Scientist: The target is endoribonuclease YbeY from Gammaproteobacteria: MNNIEIQAVFESAGQPDQQQIQLWVDTALDDYGQDTEIVVRIVDEQESAELNEQYRHKSGPTNILSFPVDVPEGIELDLLGDLVICAPVVEKEALEQDKLLAHHWAHIIVHGVLHLLGYDHIDDDEAELMENKEIAILNKLHINNPYTEVNDK

The starting nanobody, numbered sequentially rather than by an antibody scheme, is: EVQLVESGGGVVQPGGSLRLSCAASGFILSRAFMYWYRQAAGIERELIASINRVGVTKYVDSVKGRFTISRDNSENTMYLQMNSLRAEDTGLYYCAKGFKVFGWDGGPGPINIDVWGQGTLVTVSS

The predicted pose of the binder on its target:
Amino acid sequence: MNNIEIQAVFESAGQPDQQQIQLWVDTALDDYGQDTEIVVRIVDEQESAELNEQYRHKSGPTNILSFPVDVPEGIELDLLGDLVICAPVVEKEALEQDKLLAHHWAHIIVHGVLHLLGYDHIDDDEAELMENKEIAILNKLHINNPYTEVNDK
Amino acid sequence: EVQLVESGGGVVQPGGSLRLSCAASGFILSRAFMYWYRQAAGIERELIASINRVGVTKYVDSVKGRFTISRDNSENTMYLQMNSLRAEDTGLYYCAKGFKVFGWDGGPGPINIDVWGQGTLVTVSS
């Protein structure tokens, strides 16, 4: 079982609880082969925007930022990194895209975990690999493919 | 203290091979995002290869099929096997440790290099 620390600096109704986040992260890491540690920090638009500008040189808040963490030499704990999620943006996106909020949260967190592992989707081959992995993980969670225009709205 | 030390550079004929080493200390190399860069004279450093923490490798088109990254966890060392070397491969080769903060889109975000090695010179002479 992975160790997940939730830092809900911003709170709103509809945010996932510890049990939901644990399930989504464990499912995303099913093939990783070892237990790890992840911090999930839930923030407002101001903190998201500050981090997005500082580390990605983009203005404005974003739904998720994924911060991989180095493991210091001599430490036996596997530390994957931090997910910094802007709840207001996630909620706005779910409404705009006509998605169930819980399903959108699940997709966001699964996506972030794959980024912490180092998956990216810059080119077509890389995108196909990462998206197929997301679809498989979400299917185990009984969530329809989020990349179709006819997904569960 | 985090350090990277390259070795294995030298002079080689076109079509030849070299194996570069990057010995790491102060962190677990196999769990880091690691990169190889090269710098020809008068040109900025260019990324040529990367390896992520799950072992997924990426190469720029100019080296794909000729260069291979590998790691040895017991020695905390990354390697670059360079085959079929060309005159254009001449330059200083650097290993680097960094990170990329990922957004939703992924995309070409900045790679933030924490530590550079000092570089090892590769000369492919005709």

All structures and binding changes here are computed predictions, not laboratory measurements.

What does G to R at position 26, in the binder's CDR1, do?

Colleague: Predicted binding is unchanged, so the starting sequence remains the working design. Both residues hydrogen-bond to target E73 through their backbone. Arginine could pair its charge with that glutamate, but no salt bridge appears.

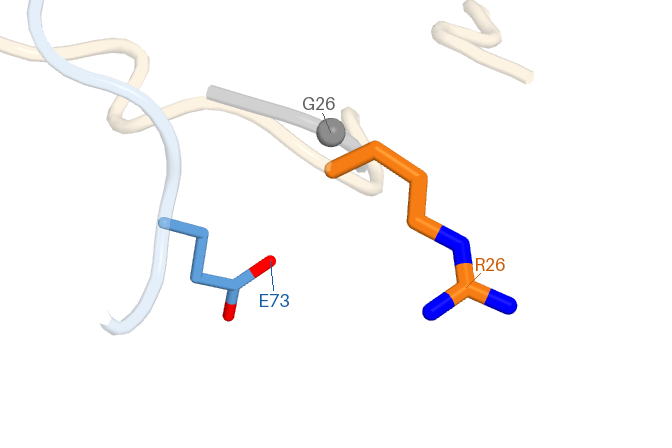
G to R at position 26 beside target E73, with the old side chain gray, the new one orange and the target's residues blue. Here and below, any dashes link polar atoms that lie close in one sampled model; only those that persist from model to model count as bonds in the text.

Scientist: And G to Y at position 103, in CDR3?

Colleague: That is expected to be a weaker binder, so glycine stays. Its backbone hydrogen-bonds to target H115, whereas the tyrosine variant cannot be placed reliably. There may be too little room for a ring, though that is only an inference.

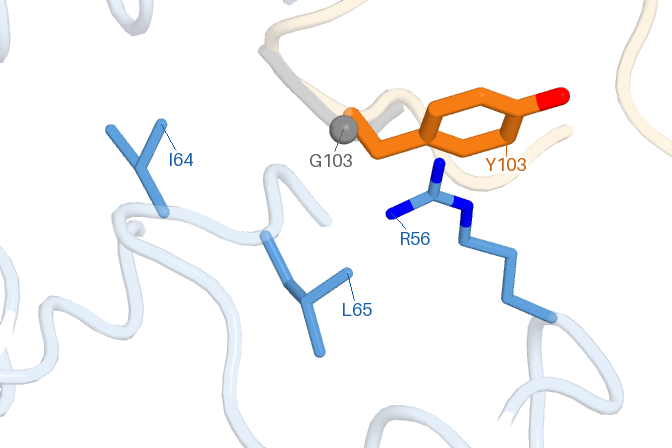
G to Y at position 103, with target R56, I64 and L65.

Scientist: What about its neighbor, W to N at position 104?

Colleague: The substitution is predicted to be neutral and is not kept. Tryptophan lies against target N63, H107, I108 and H111, with backbone hydrogen bonds to H111 and H121. Asparagine retains only the N63 contact but adds a hydrogen bond to target T62, which may offset the lost packing.

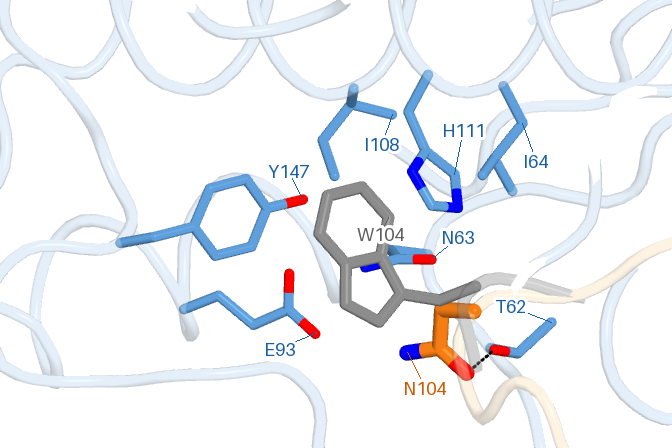
W to N at position 104, with target T62, N63, I108 and H111.

Scientist: The next step combines G to N at position 106, G to R at position 107 and D to A at position 114, all in CDR3. How does it rank?

Colleague: About the same, and none is carried forward. Position 106 only grazes the target either way. Alanine removes a negative charge near target D70, but the arginine sets a positive charge against target K58. One repulsion may replace another, although the effects cannot be separated.

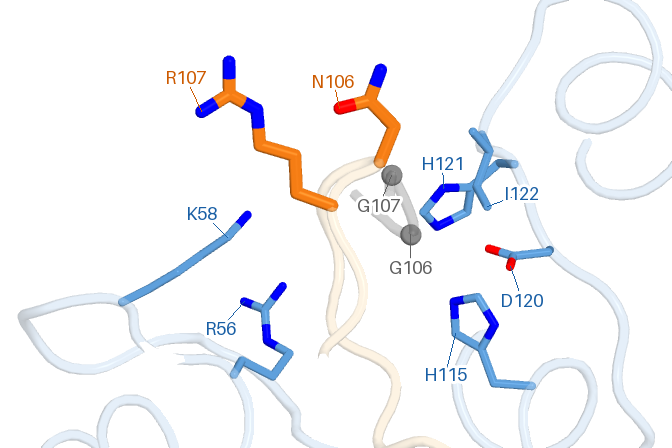
G to N at position 106 and G to R at position 107, with target K58, H121 and I122.

Scientist: What happens with F to Y at position 102, in the same loop?

Colleague: Predicted binding is unchanged, and phenylalanine stays. Both residues make a backbone-to-backbone hydrogen bond with target S66 and rest against S66, P68, H115 and D120. The added hydroxyl finds no evident partner.

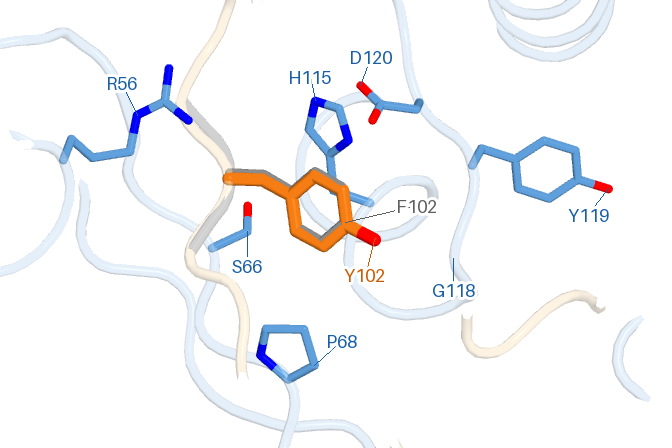
F to Y at position 102, with target S66, P68, H115 and D120.

Scientist: And K to Y at position 58, in the binder's CDR2?

Colleague: It is predicted to be neutral, so lysine remains. Tyrosine gives up a salt bridge to target E126 while spreading over I122, D123 and E126. Broader packing plausibly compensates for the missing charge pair.

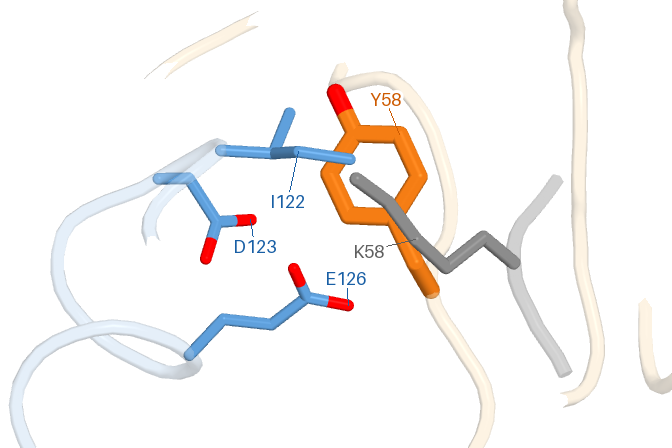
K to Y at position 58, with target I122, D123 and E126.

Scientist: Back in CDR3, how does W to F at position 104 fare?

Colleague: It ranks level with the working design, which keeps tryptophan. The smaller ring still meets target N63, H107, I108 and H111 and adds I64, though the two backbone hydrogen bonds go. Together with the asparagine result, this suggests that tryptophan is not essential here, despite its extensive contacts.

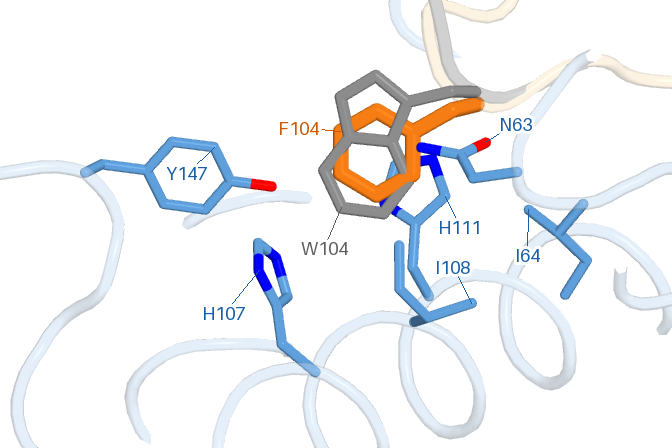
W to F at position 104, with target N63, I64, H107, I108 and H111.

Scientist: What about P to V at position 108, further along CDR3?

Colleague: That is predicted to boost binding, and valine enters the working design. It only brushes target R56, K58 and I122, much as proline brushed I122. Nearby, however, binder D105 gains a salt bridge to target K58, and the backbone of binder G107 bonds to target D120, which loses its salt bridge to binder K100. Removing proline's constraint may let the loop settle differently.

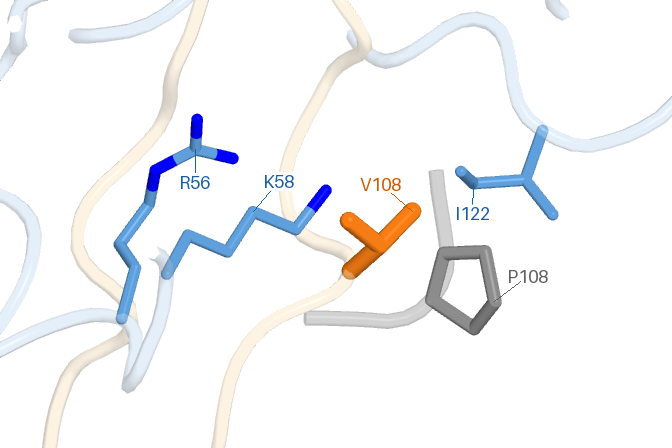
P to V at position 108, with target R56, K58 and I122.

Scientist: Next door, what does G to P at position 107 do?

Colleague: Predicted binding is reduced, so glycine stays. The backbone hydrogen bond to target D120 disappears, and proline scarcely reaches target R56. Binder V101 also loses target L65, and binder P110 loses target R56 and H57. With these neighbors, proline seems to bend the loop away from useful contacts.

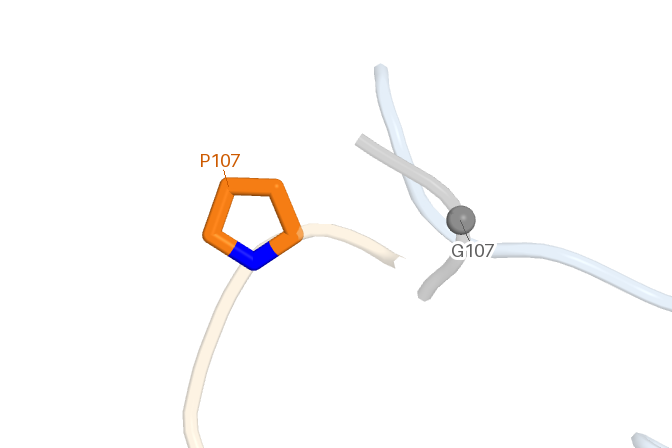
G to P at position 107, with the old binder laid onto the new pose.

Scientist: And V to W at position 54, in CDR2?

Colleague: It ranks lower and is dropped. Valine sits against target L117 and Y119. Tryptophan covers target L116, L117 and G118 and bonds to the L117 backbone, but binder N52 loses its hydrogen bond to G118 and binder R53 loses its packing against L117. The bulky ring probably gains contacts at its neighbors' expense.

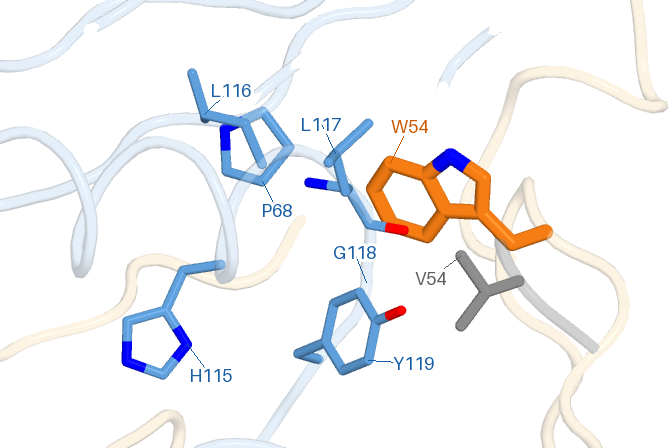
V to W at position 54, with target L116, L117, G118 and Y119.

Scientist: What comes of I to F at position 28 in CDR1, with V to Q at position 101 and V to Y at position 108 in CDR3?

Colleague: The set is predicted to be neutral and is not adopted. Phenylalanine keeps target E73 but loses isoleucine's packing and backbone bond with V71. Of the target residues around valine 101, namely Y55, R56, L65 and F67, glutamine retains only F67. Tyrosine now covers Y55 and R56, so gains and losses may cancel.

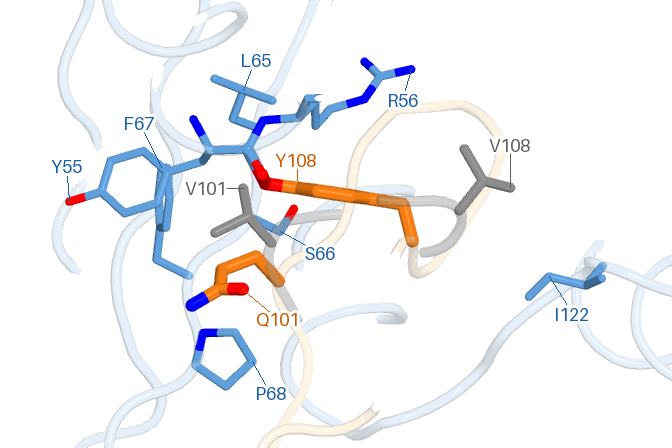
V to Q at position 101 and V to Y at position 108, with target Y55, R56, L65 and F67.

Scientist: How about K to F at position 100, in CDR3?

Colleague: That is predicted to diminish binding, and lysine is retained. Both side chains only skim target S66 and P68. Binder P110 loses contact with target R56, but the contacts do not really explain this result.

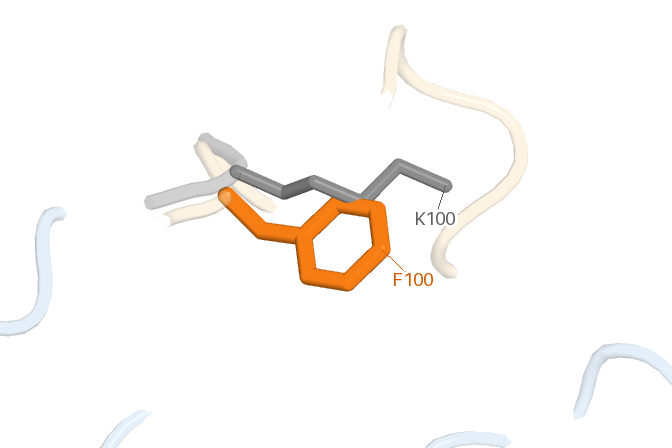
K to F at position 100, with no target residue close enough to draw.

Scientist: And D to T at position 105, in that loop?

Colleague: The variant is expected to be a weaker binder, so aspartate stays. It forms salt bridges with target R56 and K58, while uncharged threonine makes only glancing contact with H121 and I122. Backbone bonds from binder W104 to target H121 and binder G107 to target D120 also vanish. Threonine apparently removes an anchor without supplying another.

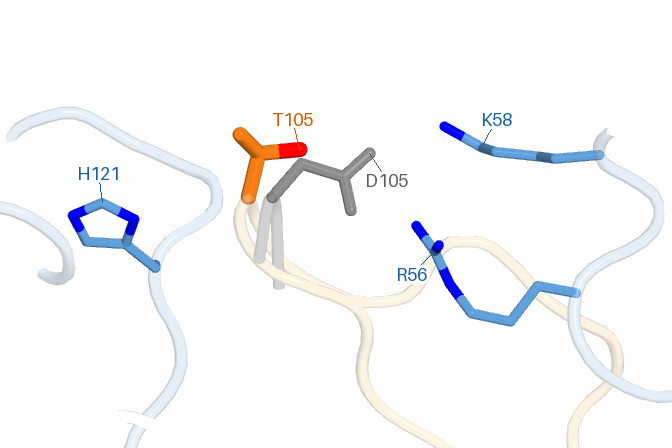
D to T at position 105, with target R56, K58 and H121.

Scientist: What does R to Y at position 53 do in CDR2?

Colleague: It is predicted to be deleterious and is set aside. Arginine hydrogen-bonds to the backbone of target V69, L80 and L116 and leans on L117. Tyrosine's single hydroxyl is unlikely to replace that spread of donors, though the variant's pose is too uncertain to interpret.

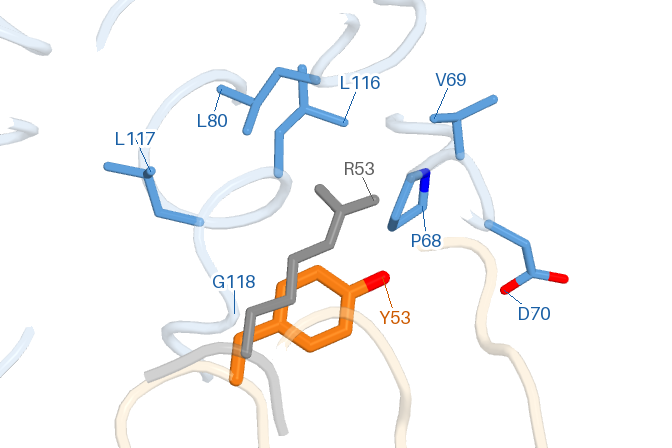
R to Y at position 53, with target V69, L80, L116 and L117.

Scientist: Suppose CDR3 takes F to W at position 99, F to M at position 102 and V to D at position 108 together?

Colleague: Predicted binding is improved, and all three join the working design. Tryptophan keeps target Y55 and extends to P68. Methionine gives up P68 but preserves the backbone bond to target S66 and the packing against H115 and D120. Aspartate turns a marginal contact into salt bridges with target R56 and K58, suiting that basic patch. The set gains even though binder I28 and R31 let go of target V71, but no single substitution can take the credit.

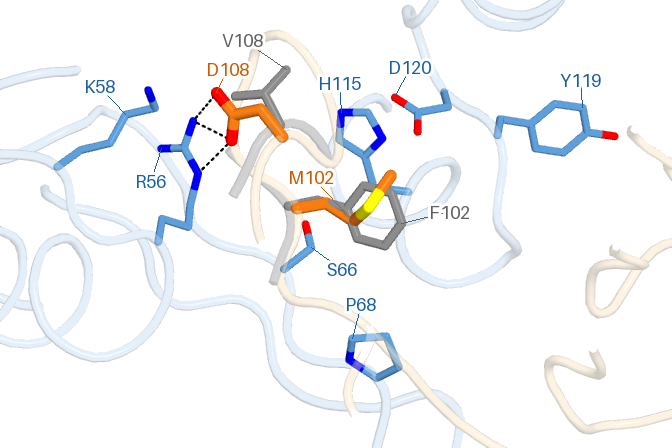
F to M at position 102 and V to D at position 108, with target R56, K58, S66, H115 and D120.

Scientist: On this background, what does G to P at position 107 do?

Colleague: Now it ranks higher and is kept. A backbone hydrogen bond to target R56 replaces the one to D120. Binder K100 pairs with target D120, binder M102 reaches target P68, and binder G103 bonds to target H121. In exchange, binder W104 loses backbone bonds to target H111 and H115, and binder D108 loses its bridge to target R56. The same substitution ranked lower earlier, so the changes at 99, 102 and 108 presumably favor a loop shape that suits proline.

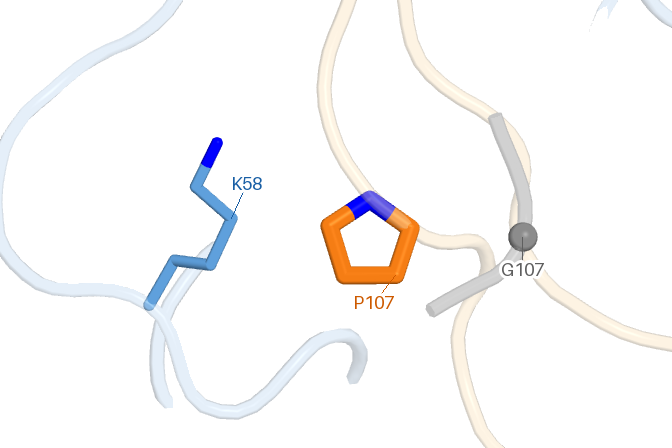
G to P at position 107 near target K58, with the old binder laid onto the new pose.

Scientist: What about A to H at position 32 in CDR1, plus V to W at position 101 and P to D at position 107 in CDR3?

Colleague: That is expected to be a far weaker binder, and the step is discarded. Histidine gains a hydrogen bond to target E76, and aspartate gains salt bridges to target R56 and K58. But tryptophan holds only target Y55 and F67, losing R56 and L65, while binder W99 loses Y55 and binder G103 loses its bond to target H121. Crowding at 101 or the loss of proline could be responsible, but neither is isolated.

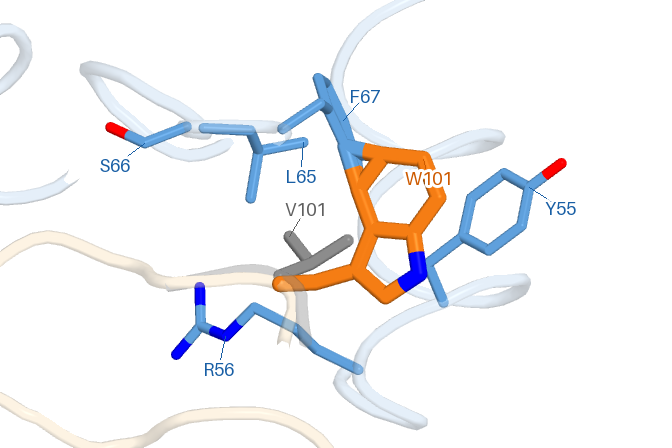
V to W at position 101, with target Y55, R56, L65 and F67.

Scientist: And R to F at position 31 in CDR1, V to G at position 56 in CDR2 and D to Y at position 105 in CDR3?

Colleague: Together they are predicted to be beneficial, and all are carried forward. Phenylalanine still lies against target D78, without arginine's salt bridge there or its hydrogen bond to target Q34. Binder position 56 has no lasting contact either way. Tyrosine keeps a backbone bond to target R56 and trades the salt bridge with target K58 for a hydrogen bond to E93. Unlike threonine, it may offer a replacement anchor, though its share of the gain is unknown.

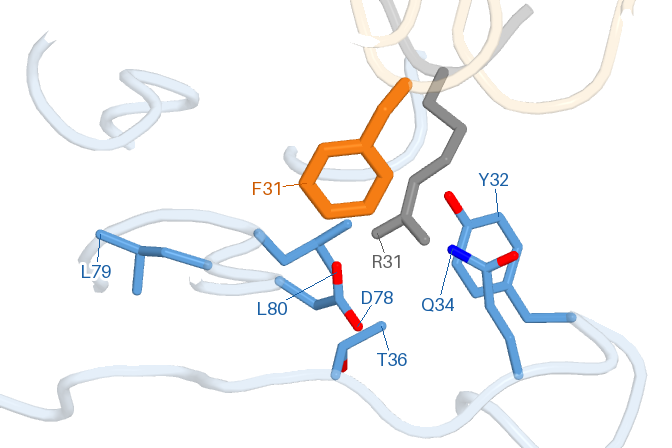
R to F at position 31, with target Y32, Q34 and D78.

Scientist: Which design comes out best overall?

Colleague: The one from that step, which is expected to be a far stronger binder than the start and has a confidently predicted interface. It carries F31, G56, W99, M102, Y105, P107 and D108: EVQLVESGGGVVQPGGSLRLSCAASGFILSFAFMYWYRQAAGIERELIASINRVGGTKYVDSVKGRFTISRDNSENTMYLQMNSLRAEDTGLYYCAKGWKVMGWYGPDGPINIDVWGQGTLVTVSS

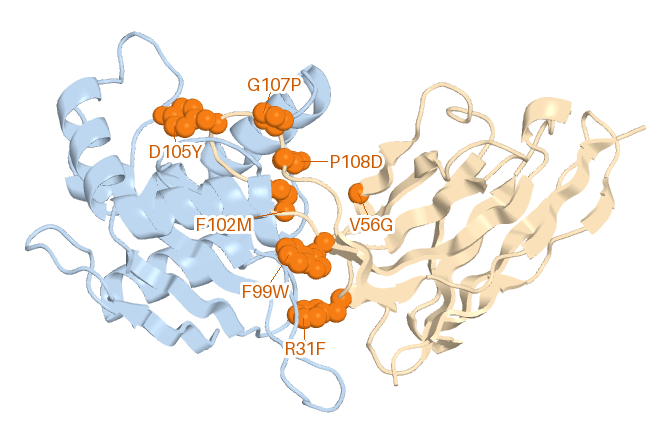
The final complex, with the target pale blue, the binder pale orange and side chains that differ from the start as orange spheres.

Scientist: So what does this target want from a binder?

Colleague: The predictions favor an interface carried by CDR2 and CDR3. In CDR2, they favor arginine at 53 to bond with the target's backbone, and compact valine at 54 against target L117 and Y119. In CDR3, they favor an aromatic at 99, lysine at 100, a small hydrophobic residue at 101, methionine or an aromatic at 102, and glycine at 103. Binder position 104 is more tolerant, while 105 seems to need a side chain that reaches a polar partner. Proline at 107 is favored only alongside binder W99, M102 and D108.

They argue against aromatic replacements at binder positions 53, 54, 100 and 103, threonine at 105 and, less certainly, tryptophan at 101. New salt bridges alone do not ensure better predicted binding, so each substitution is best judged with the rest of its loop.